Side-chain requirements of an antibody Fv designed against MsrB

A loop tryptophan stood out in the site studied on peptide methionine sulfoxide reductase MsrB, a surface rich in aromatic residues and histidines. The binder was an antibody Fv. All structures and effects described here were predicted by computation, and none was tested experimentally.

Target sequence: MDHVTLSEAEWRARLSPAQYHVLREAGTEPAFAGHYYHNKADGIYRCAGCGNVLFDSADKYDSGSGWPSFTRPTAPDRVTEHRDSSHGMTRTEARCARCDGHLGHVFPDGPPPAGLRYCINSLSLDFHSRDESE

Starting design: VH: QVQLVQSGAEVKKPGSSVKVSCKASGYDFDGNPISWVRQAPGQGLEYLGIINPYDDGTNYNEKFKGRVTITADKSTSTAYMELSSLRSEDTAVYYCARYGVAEDTAGDVDYVWGQGTMVTVSS VL: DVVMTQSPLSLPVTLGQPASISCRSSQSLLSIMGIESLYWFQQRPGQSPRRLIYEASNRFSGVPDRFSGSGSGTDFTLKISRVEAEDVGVYYCMQSVKLPFTFGQGTKLEIK

Backbone model:
Amino acid sequence: MDHVTLSEAEWRARLSPAQYHVLREAGTEPAFAGHYYHNKADGIYRCAGCGNVLFDSADKYDSGSGWPSFTRPTAPDRVTEHRDSSHGMTRTEARCARCDGHLGHVFPDGPPPAGLRYCINSLSLDFHSRDESE
Amino acid sequence: QVQLVQSGAEVKKPGSSVKVSCKASGYDFDGNPISWVRQAPGQGLEYLGIINPYDDGTNYNEKFKGRVTITADKSTSTAYMELSSLRSEDTAVYYCARYGVAEDTAGDVDYVWGQGTMVTVSS
Amino acid sequence: DVVMTQSPLSLPVTLGQPASISCRSSQSLLSIMGIESLYWFQQRPGQSPRRLIYEASNRFSGVPDRFSGSGSGTDFTLKISRVEAEDVGVYYCMQSVKLPFTFGQGTKLEIK
């Protein structure tokens, strides 16, 4: 997978301030405020920064958490995982494998069989409906 | 700048319904939830529910589920709250509020209130 | 529902003196995503509520720096370093960790 490397000035020009805060500064959107929290449309979620394919709607589920939640990425190489000790917690950060943008976190409280929950900021995602693609 | 302008005051009889409008401007209406909150005279704030105009997803306070309906019209950037089977206890000022991320800031949260709509329920 | 409890409910303050308002929640407001889902609003007499503090400690744009928020978990505080005449009104905390969002009872600040 080819990487996308831009200067922070180039990222600021490409992204809205809110997207930049999430993707480049590891910010978190408010609970229940995200554009895609309730989204049930059929399609693909791409990285809002670089367009990398990240999640499929088929893997999205209602966690009740206040953030979009997925059981897995579309492929294992789309998301990288990093230890995060911020906020007095030990968590697994999820980043876009292509541009290193912050997406959210991975928790072990997901539904079977995988048991994983990818808890993702809507601001890190760009949804493409399968109907529009076809 | 974000602005929420609500419909005017209403006087209603018990048992009827009221529909309050909330016209939004200054931000992306589709991408941001609208909450509804009421305040009876001399009382505190009470949450009614929330709608995300992107997909019309709603969540209601169970106290009002079955009597409250929240909708959104993307073409006019307007949210609505309808309360049915009105009682005198429903006399209150009804507020809409935008809850989301400020689009022109570095990811700041935003929470902007409408001016309020007085609904009086009396026989 | 998450229960929010404010104290005091009435707060008479001498002009120019500090004020402090407590808000407690029945469960932690620290979301697993790392944000404290606690807000403060000010409602001046005859007006709609206005935003004051988001995520426990951050002032909204245009809010004077004499207002500060602190706390975490279940215990939160709003402080006004020097009360001015325009600060008269009712102050509410709100949680957004869980739907429905819920408010404290309100604290009425008055100049004595």
């Amino acid at each position: 997978m080819d990487h996308v490397t831009l200067s922070e000035a180039e990222w600021r020009a490409r992204l809205s301030p809110a997207q930049y805060h999430v993707l480049r500064e590891a910010g978190t959107e408010p609970a229940f405020a995200g554009h895609y929290y309730h989204n049930k449309a059929d399609g693909i979620y791409r990285c809002a920064g670089c367009g990398n394919v990240l999640f499929d709607s088929a893997d999205k589920y209602d966690s009740g958490s206040g953030w979009p939640s997925f059981t897995r990425p579309t492929a294992p190489d789309r998301v990288t995982e990093h230890r995060d000790s911020s906020h007095g917690m030990t968590r697994t950060e999820a980043r876009c494998a292509r541009c290193d943008g912050h997406l959210g976190h991975v928790f072990p409280d997901g539904p079977p069989p995988a048991g994983l929950r990818y808890c993702i900021n809507s601001l890190s995602l760009d949804f493409h409906s399968r109907d529009e693609s076809e | 700048q974000v602005q929420l302008v609500q419909s005017g005051a209403e006087v209603k009889k018990p048992g009827s319904s009221v529909k309050v409008s909330c016209k939004a401007s200054g931000y992306d209406f589709d991408g941001n939830p609208i909450s509804w909150v009421r305040q009876a005279p001399g009382q505190g704030l009470e949450y009614l529910g929330i709608i995300n105009p992107y997909d019309d997803g709603t969540n209601y306070n169970e106290k009002f589920k079955g009597r409250v309906t929240i909708t959104a019209d993307k073409s006019t950037s307007t949210a609505y709250m309808e309360l049915s089977s009105l009682r005198s206890e429903d006399t209150a000022v009804y507020y809409c509020a935008r809850y989301g991320v400020a689009e022109d800031t570095a990811g700041d949260v935003d929470y902007v209130w409408g001016q309020g709509t007085m609904v009086t329920v009396s026989s | 529902d998450v229960v929010m409890t404010q104290s005091p409910l009435s707060l008479p303050v001498t002009l120019g003196q500090p004020a402090s308002i407590s808000c407690r929640s029945s469960q932690s407001l620290l979301s697993i995503m790392g944000i404290e889902s606690l807000y403060w609003f000010q409602q001046r007499p005859g007006q709609s509520p206005r935003r004051l503090i988001y995520e426990a400690s951050n002032r909204f744009s245009g809010v004077p720096d004499r207002f500060s928020g602190s706390g975490s978990g279940t215990d939160f505080t709003l402080k006004i370093s020097r009360v001015e005449a325009e600060d008269v009104g009712v102050y509410y905390c709100m949680q957004s960790v869980k739907l429905p969002f819920t408010f404290g009872q309100g604290t009425k600040l008055e100049i004595k």

Binder residues are marked HC (heavy chain) or LC (light chain) and numbered sequentially along each chain. Initially, CDR-L1 lay against target W67, CDR-L3 against target F32, CDR-H3 over target P30, and CDR-H2 along target G34 to N39. Each mutant was made from, and compared with, the best design so far, termed the incumbent.

(1) In HC Y99M + LC G34D + LC K98A, the tyrosine had rested on target P30 and A33 and hydrogen-bonded to the A31 backbone. The glycine backbone had bonded to target H87, and the lysine had grazed target F32. The mutant's predicted affinity decreased sharply, and no reliable pose emerged. Methionine lacks tyrosine's ring and hydroxyl, and aspartate may have strained the glycine's loop.

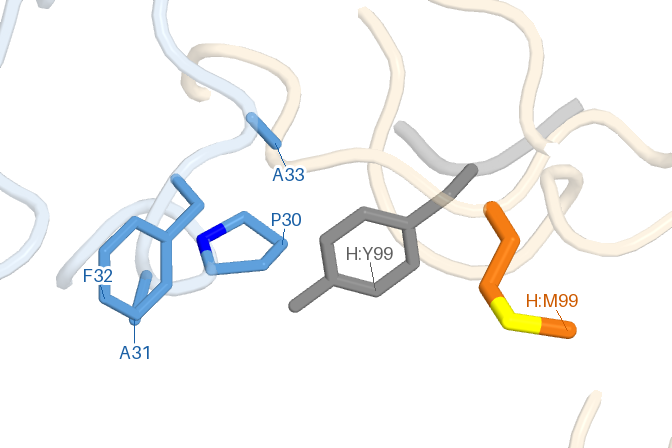
HC Y99M is overlaid on the incumbent's pose beside target P30 to A33, with the old side chain gray, the new orange and the target blue. The close-ups each come from a single predicted structure, whose polar contacts are dashed; a bond that most other predictions lack is treated as absent in the text.

(2) HC P33N + HC D55S + HC Y99L replaced the same tyrosine, a proline against target A33, and an aspartate that met target H38 and bonded to the N39 backbone. Modelled binding was much weaker. The complex could not be placed confidently, but leucine's inability to make tyrosine's hydrogen bond may have contributed.

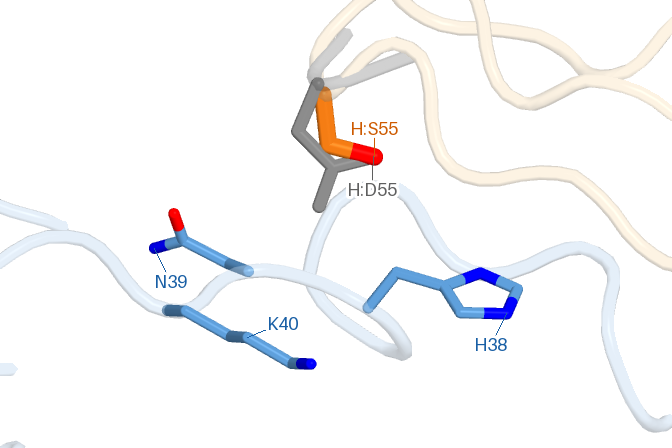
HC D55S is overlaid on the incumbent's pose near target H38, N39 and K40.

(3) HC Y54F + LC Y39Q altered two tyrosines, the first lying against target H35, Y36 and N39, the second brushing target P30. The predicted grip was far looser than before. Without a dependable pose, the lost HC hydroxyl and the lost LC ring both remained possible causes.

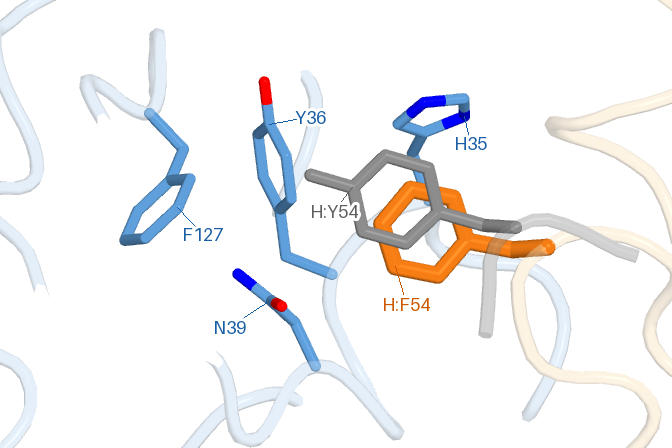
HC Y54F is shown with target H35, Y36, N39 and F127.

(4) LC S31F + LC F101L changed residues that contacted target W67 and F32, respectively. In our computational screen, the pair was predicted to weaken binding greatly. The geometry was uncertain, though phenylalanine may have crowded the tryptophan while leucine gave up an aromatic pairing.

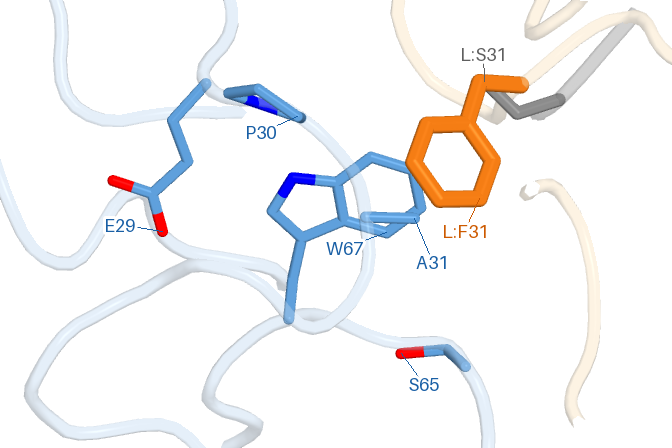
LC S31F is overlaid on the incumbent's pose near target P30, S65 and W67.

(5) HC D30T + HC D55S removed two aspartates, the first without a stable partner, the second engaging target H38 and the N39 backbone. After these swaps, predicted affinity was higher, and the mutant became the incumbent. The threonine grazed target H35, while the serine kept the target H38 contact without the backbone bond. HC N52 gained a bond to the target H35 backbone and packing against target H38, to which HC N59 now hydrogen-bonded. A smaller, neutral residue may have let CDR-H2 settle closer, although neither swap was tested alone.

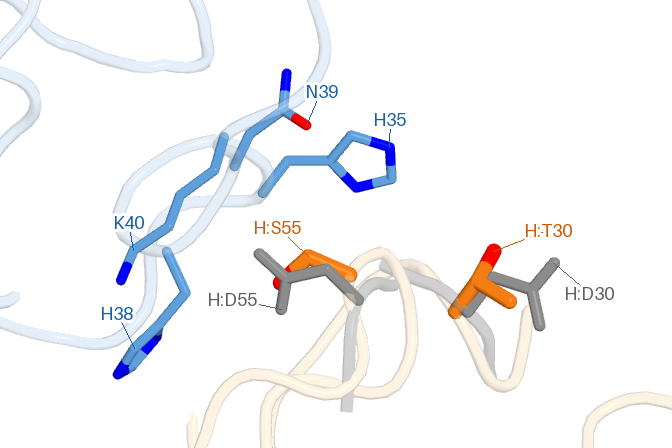
HC D55S and HC D30T are shown with target H35, H38, N39 and K40.

(6) In HC G57N + HC A106L + LC I35N, the glycine had skimmed target H38, the alanine had skimmed target P17 and H21, and the isoleucine had leaned on target T28. Computed affinity decreased steeply, leaving no trustworthy pose. Lost nonpolar packing or crowding by the larger HC residues could have been responsible.

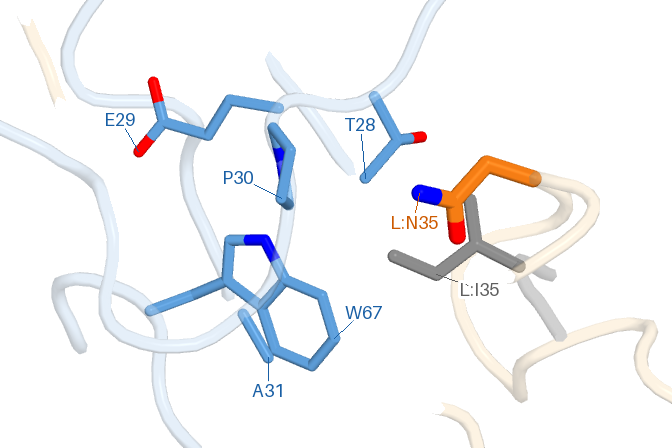
LC I35N is shown with target T28, E29, P30 and W67.

(7) HC G100V + LC I32F enlarged a glycine in slight contact with target A33 and an isoleucine that met target F107 and bonded through its backbone to target R91. Binding was predicted to be far weaker. No pose was convincing, but either site may have lacked room.

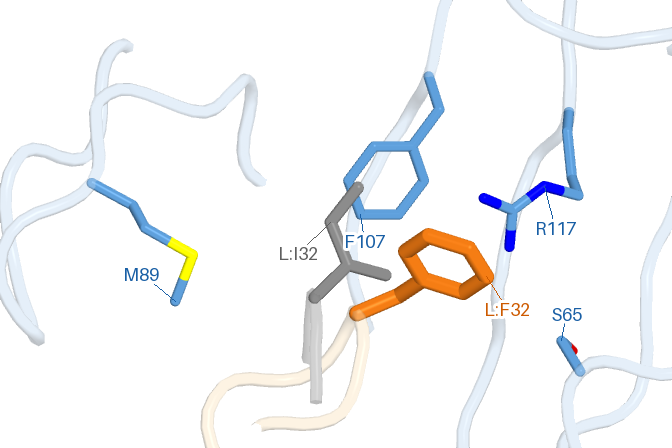
LC I32F is shown with target S65, M89, F107 and R117.

(8) HC S55T + HC Y99Q exchanged the serine on target H38 and the tyrosine spanning target P30, A31 and A33. The modelled grip was much looser, and the new contacts could not be assigned. Glutamine can hydrogen-bond, but probably could not replace a flat ring against proline.

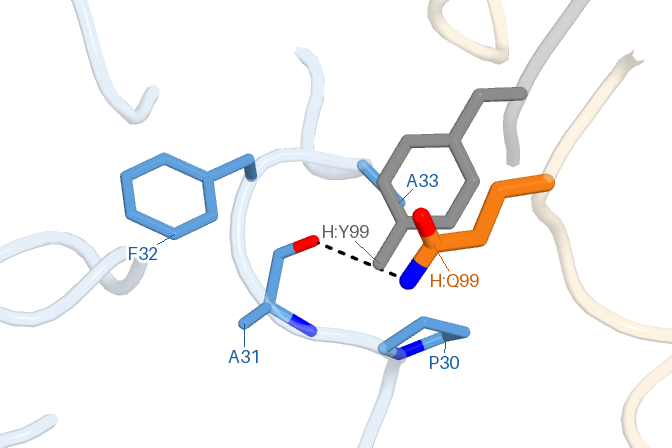
HC Y99Q is shown with target P30 to A33.

(9) HC G100T + LC F101H replaced the glycine bordering target A33 and the phenylalanine against target F32. The screen predicted greatly weakened binding and gave no reliable pose. Histidine may have been too polar for its partner, or threonine too bulky for CDR-H3.

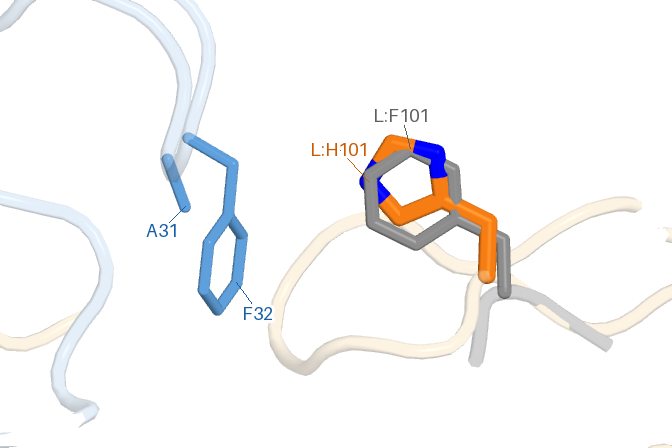
LC F101H is overlaid on the incumbent's pose near target A31 and F32.

(10) HC I50M + HC T58Y involved residues that only brushed target F32 and H38, respectively. Afterwards, computed affinity was far lower. Both light contacts persisted and HC S55 reached target N39, but HC Y99 lost its packing against target P30, as did HC V101 against target L123. The swaps may have displaced CDR-H3 indirectly.

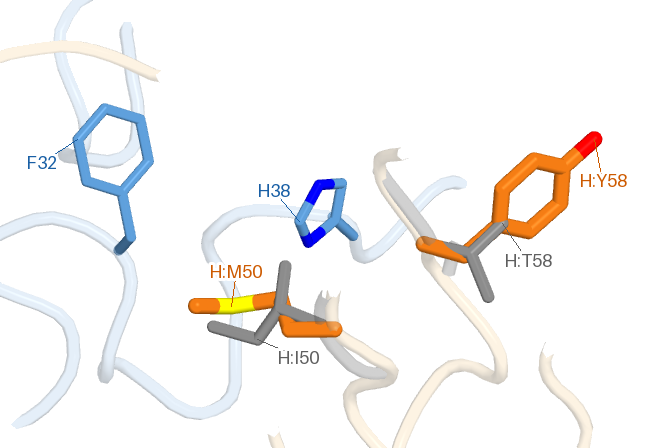
HC I50M and HC T58Y are shown with target F32 and H38.

(11) HC Y54L + LC F101I substituted one ring lying on target H35, Y36 and N39 and another on target F32. Predicted affinity decreased markedly, with no dependable pose. Branched aliphatic side chains presumably matched these aromatic surfaces less well.

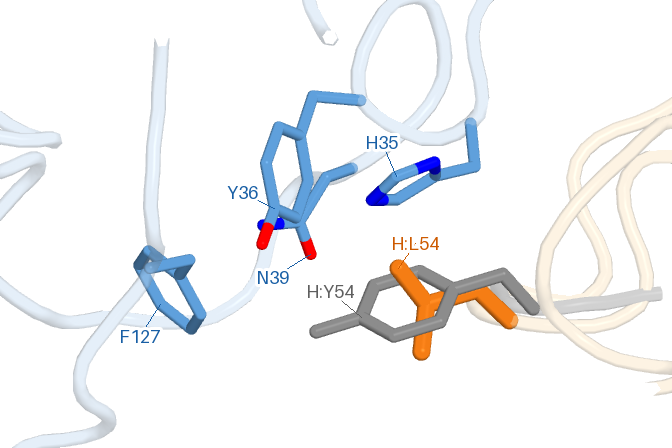
HC Y54L is shown with target H35, Y36, N39 and F127.

(12) HC P33A + HC A102V changed the proline against target A33 and an alanine grazing target A18. Modelled binding was stronger, and this mutant became the incumbent. The new alanine only brushed target F32 and A33, and the valine target A18. However, HC V101 gained packing against target E29, and HC E103 met target S16 and formed a backbone-to-backbone bond with target A18. HC N52 lost its recent contacts with target H35 and H38. The benefit may have come from a reseated CDR-H3.

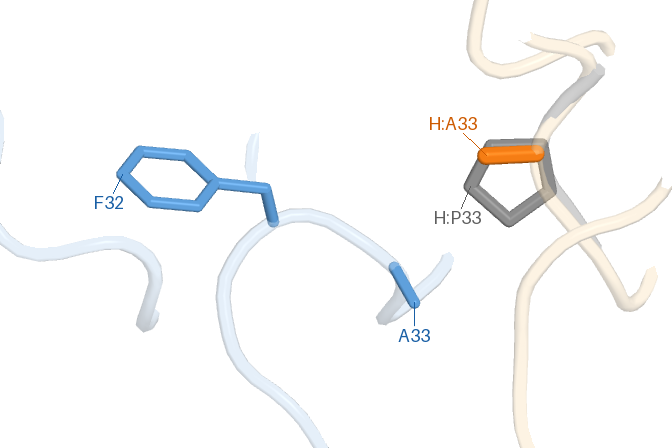
HC P33A is shown with target F32 and A33.

(13) HC A33P + LC I35T restored proline where alanine skimmed target F32 and A33, and shortened the isoleucine on target T28. The predicted grip was looser. Proline again rested on target A33, HC N52 regained target H38, and LC I32 reached target W67. Yet threonine found no stable partner, LC M33 lost its bond to target T28 and packing against target F107, and HC E103 lost packing against target S16. The isoleucine may have helped to brace CDR-L1.

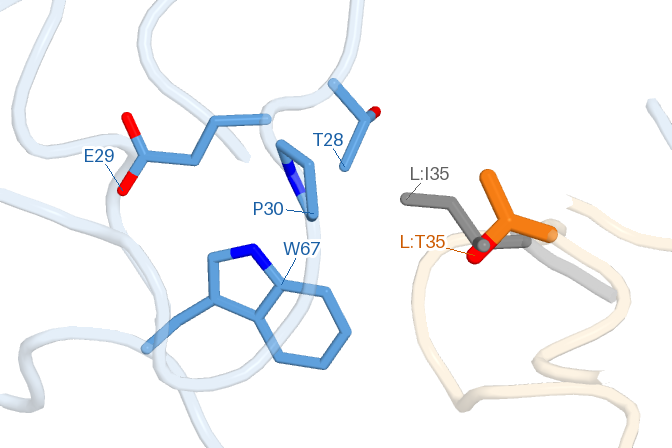
LC I35T is shown with target T28, E29, P30 and W67.

(14) HC S55D + HC V102A reverted the serine, by then against target N39, and the valine grazing target A18. The pair was predicted to weaken binding substantially. Aspartate recovered its original contacts, but alanine made no lasting one, HC V101 left target L123, and HC E103 lost its packing and hydrogen bond with target S16. These CDR-H3 losses apparently outweighed the recovered bond.

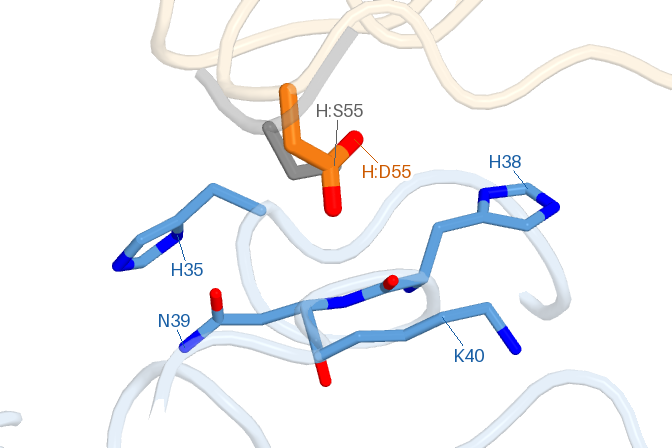
HC S55D is shown with target H35, H38, N39 and K40.

(15) HC Y54R + LC I35N + LC F101L replaced the tyrosine on target H35 and Y36, the isoleucine on target T28 and the phenylalanine on target F32. Afterwards, expected affinity was much lower. No credible pose was found, perhaps because three packing sites had been disturbed together.

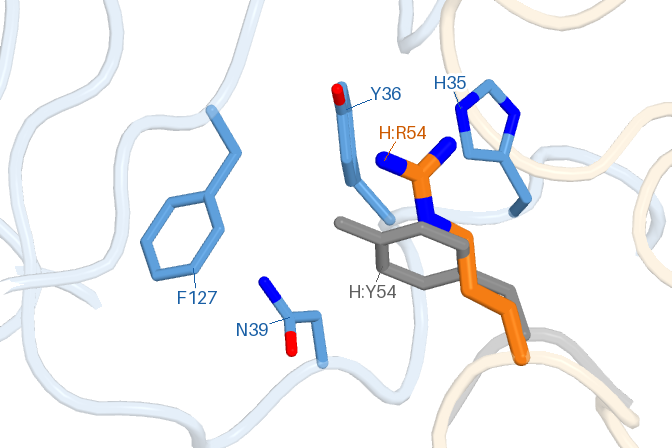
HC Y54R is overlaid on the incumbent's pose near target H35, Y36, N39 and F127.

(16) In HC G31D + LC I32V + LC S96A, the glycine had grazed target A33, the isoleucine had engaged target F107 and R91, and the serine had brushed target A31 and F32. Predicted affinity increased, making this mutant the incumbent. Valine and alanine preserved their predecessors' contacts, and aspartate added only a light touch on target H35. The contacts did not explain the gain.

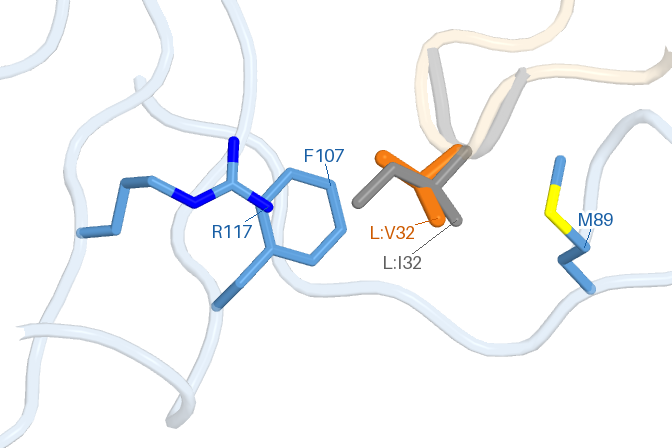
LC I32V is shown with target M89, F107 and R117.

(17) HC Y99T + HC V102I exchanged the tyrosine across target P30, A31 and A33 and the valine beside target A18. Computed binding was far weaker. Isoleucine kept the slight contact, whereas threonine merely grazed target A33, and HC E103 lost packing against target S16. Loss of the tyrosine's packing and hydrogen bond seemed the likelier cause.

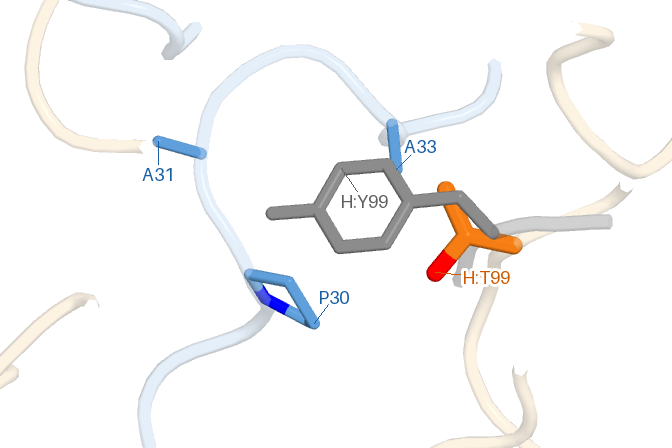
HC Y99T is shown with target P30, A31 and A33.

The best design was mutant 16, predicted to bind far better than the start. It carried HC D30T + HC G31D + HC P33A + HC D55S + HC A102V + LC I32V + LC S96A.

Final design: VH: QVQLVQSGAEVKKPGSSVKVSCKASGYDFTDNAISWVRQAPGQGLEYLGIINPYSDGTNYNEKFKGRVTITADKSTSTAYMELSSLRSEDTAVYYCARYGVVEDTAGDVDYVWGQGTMVTVSS VL: DVVMTQSPLSLPVTLGQPASISCRSSQSLLSVMGIESLYWFQQRPGQSPRRLIYEASNRFSGVPDRFSGSGSGTDFTLKISRVEAEDVGVYYCMQAVKLPFTFGQGTKLEIK

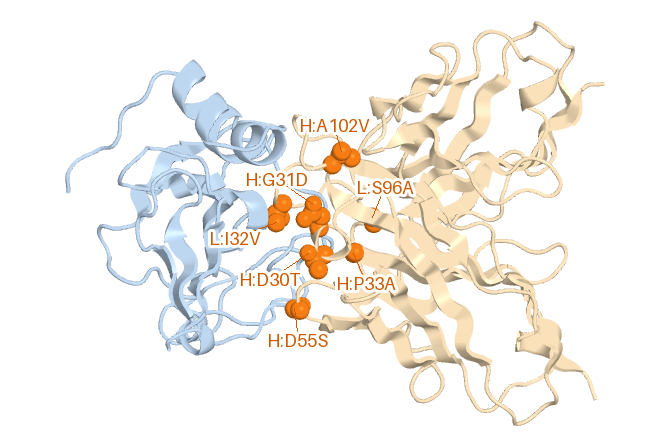
The final complex is shown with the target pale blue, the binder pale orange and side chains that differ from the start as orange spheres.

Overall, the predictions favored three aromatic anchors: HC Y99 on target P30 and A33, bonded to the A31 backbone; HC Y54 on target H35 and Y36; and LC F101 on target F32. Every mutant that altered one fared far worse, although always alongside other swaps. In CDR-L1, they favored a small LC S31 beside target W67, valine or isoleucine at LC 32 against target F107, and LC I35 against target T28. LC M33 contacted target T28, W67, R91, F107 and C119 but was never varied.

The favored heavy chain combined small residues at HC 33 and 55 with threonine at HC 30 and valine at HC 102, and held HC V101 against target P30 and L123 and HC E103 against target S16 and A18. The predictions disfavored combinations that replaced an aromatic anchor, made LC 35 polar, or added bulk at HC 57, HC 58, HC 100, LC 31 or LC 32.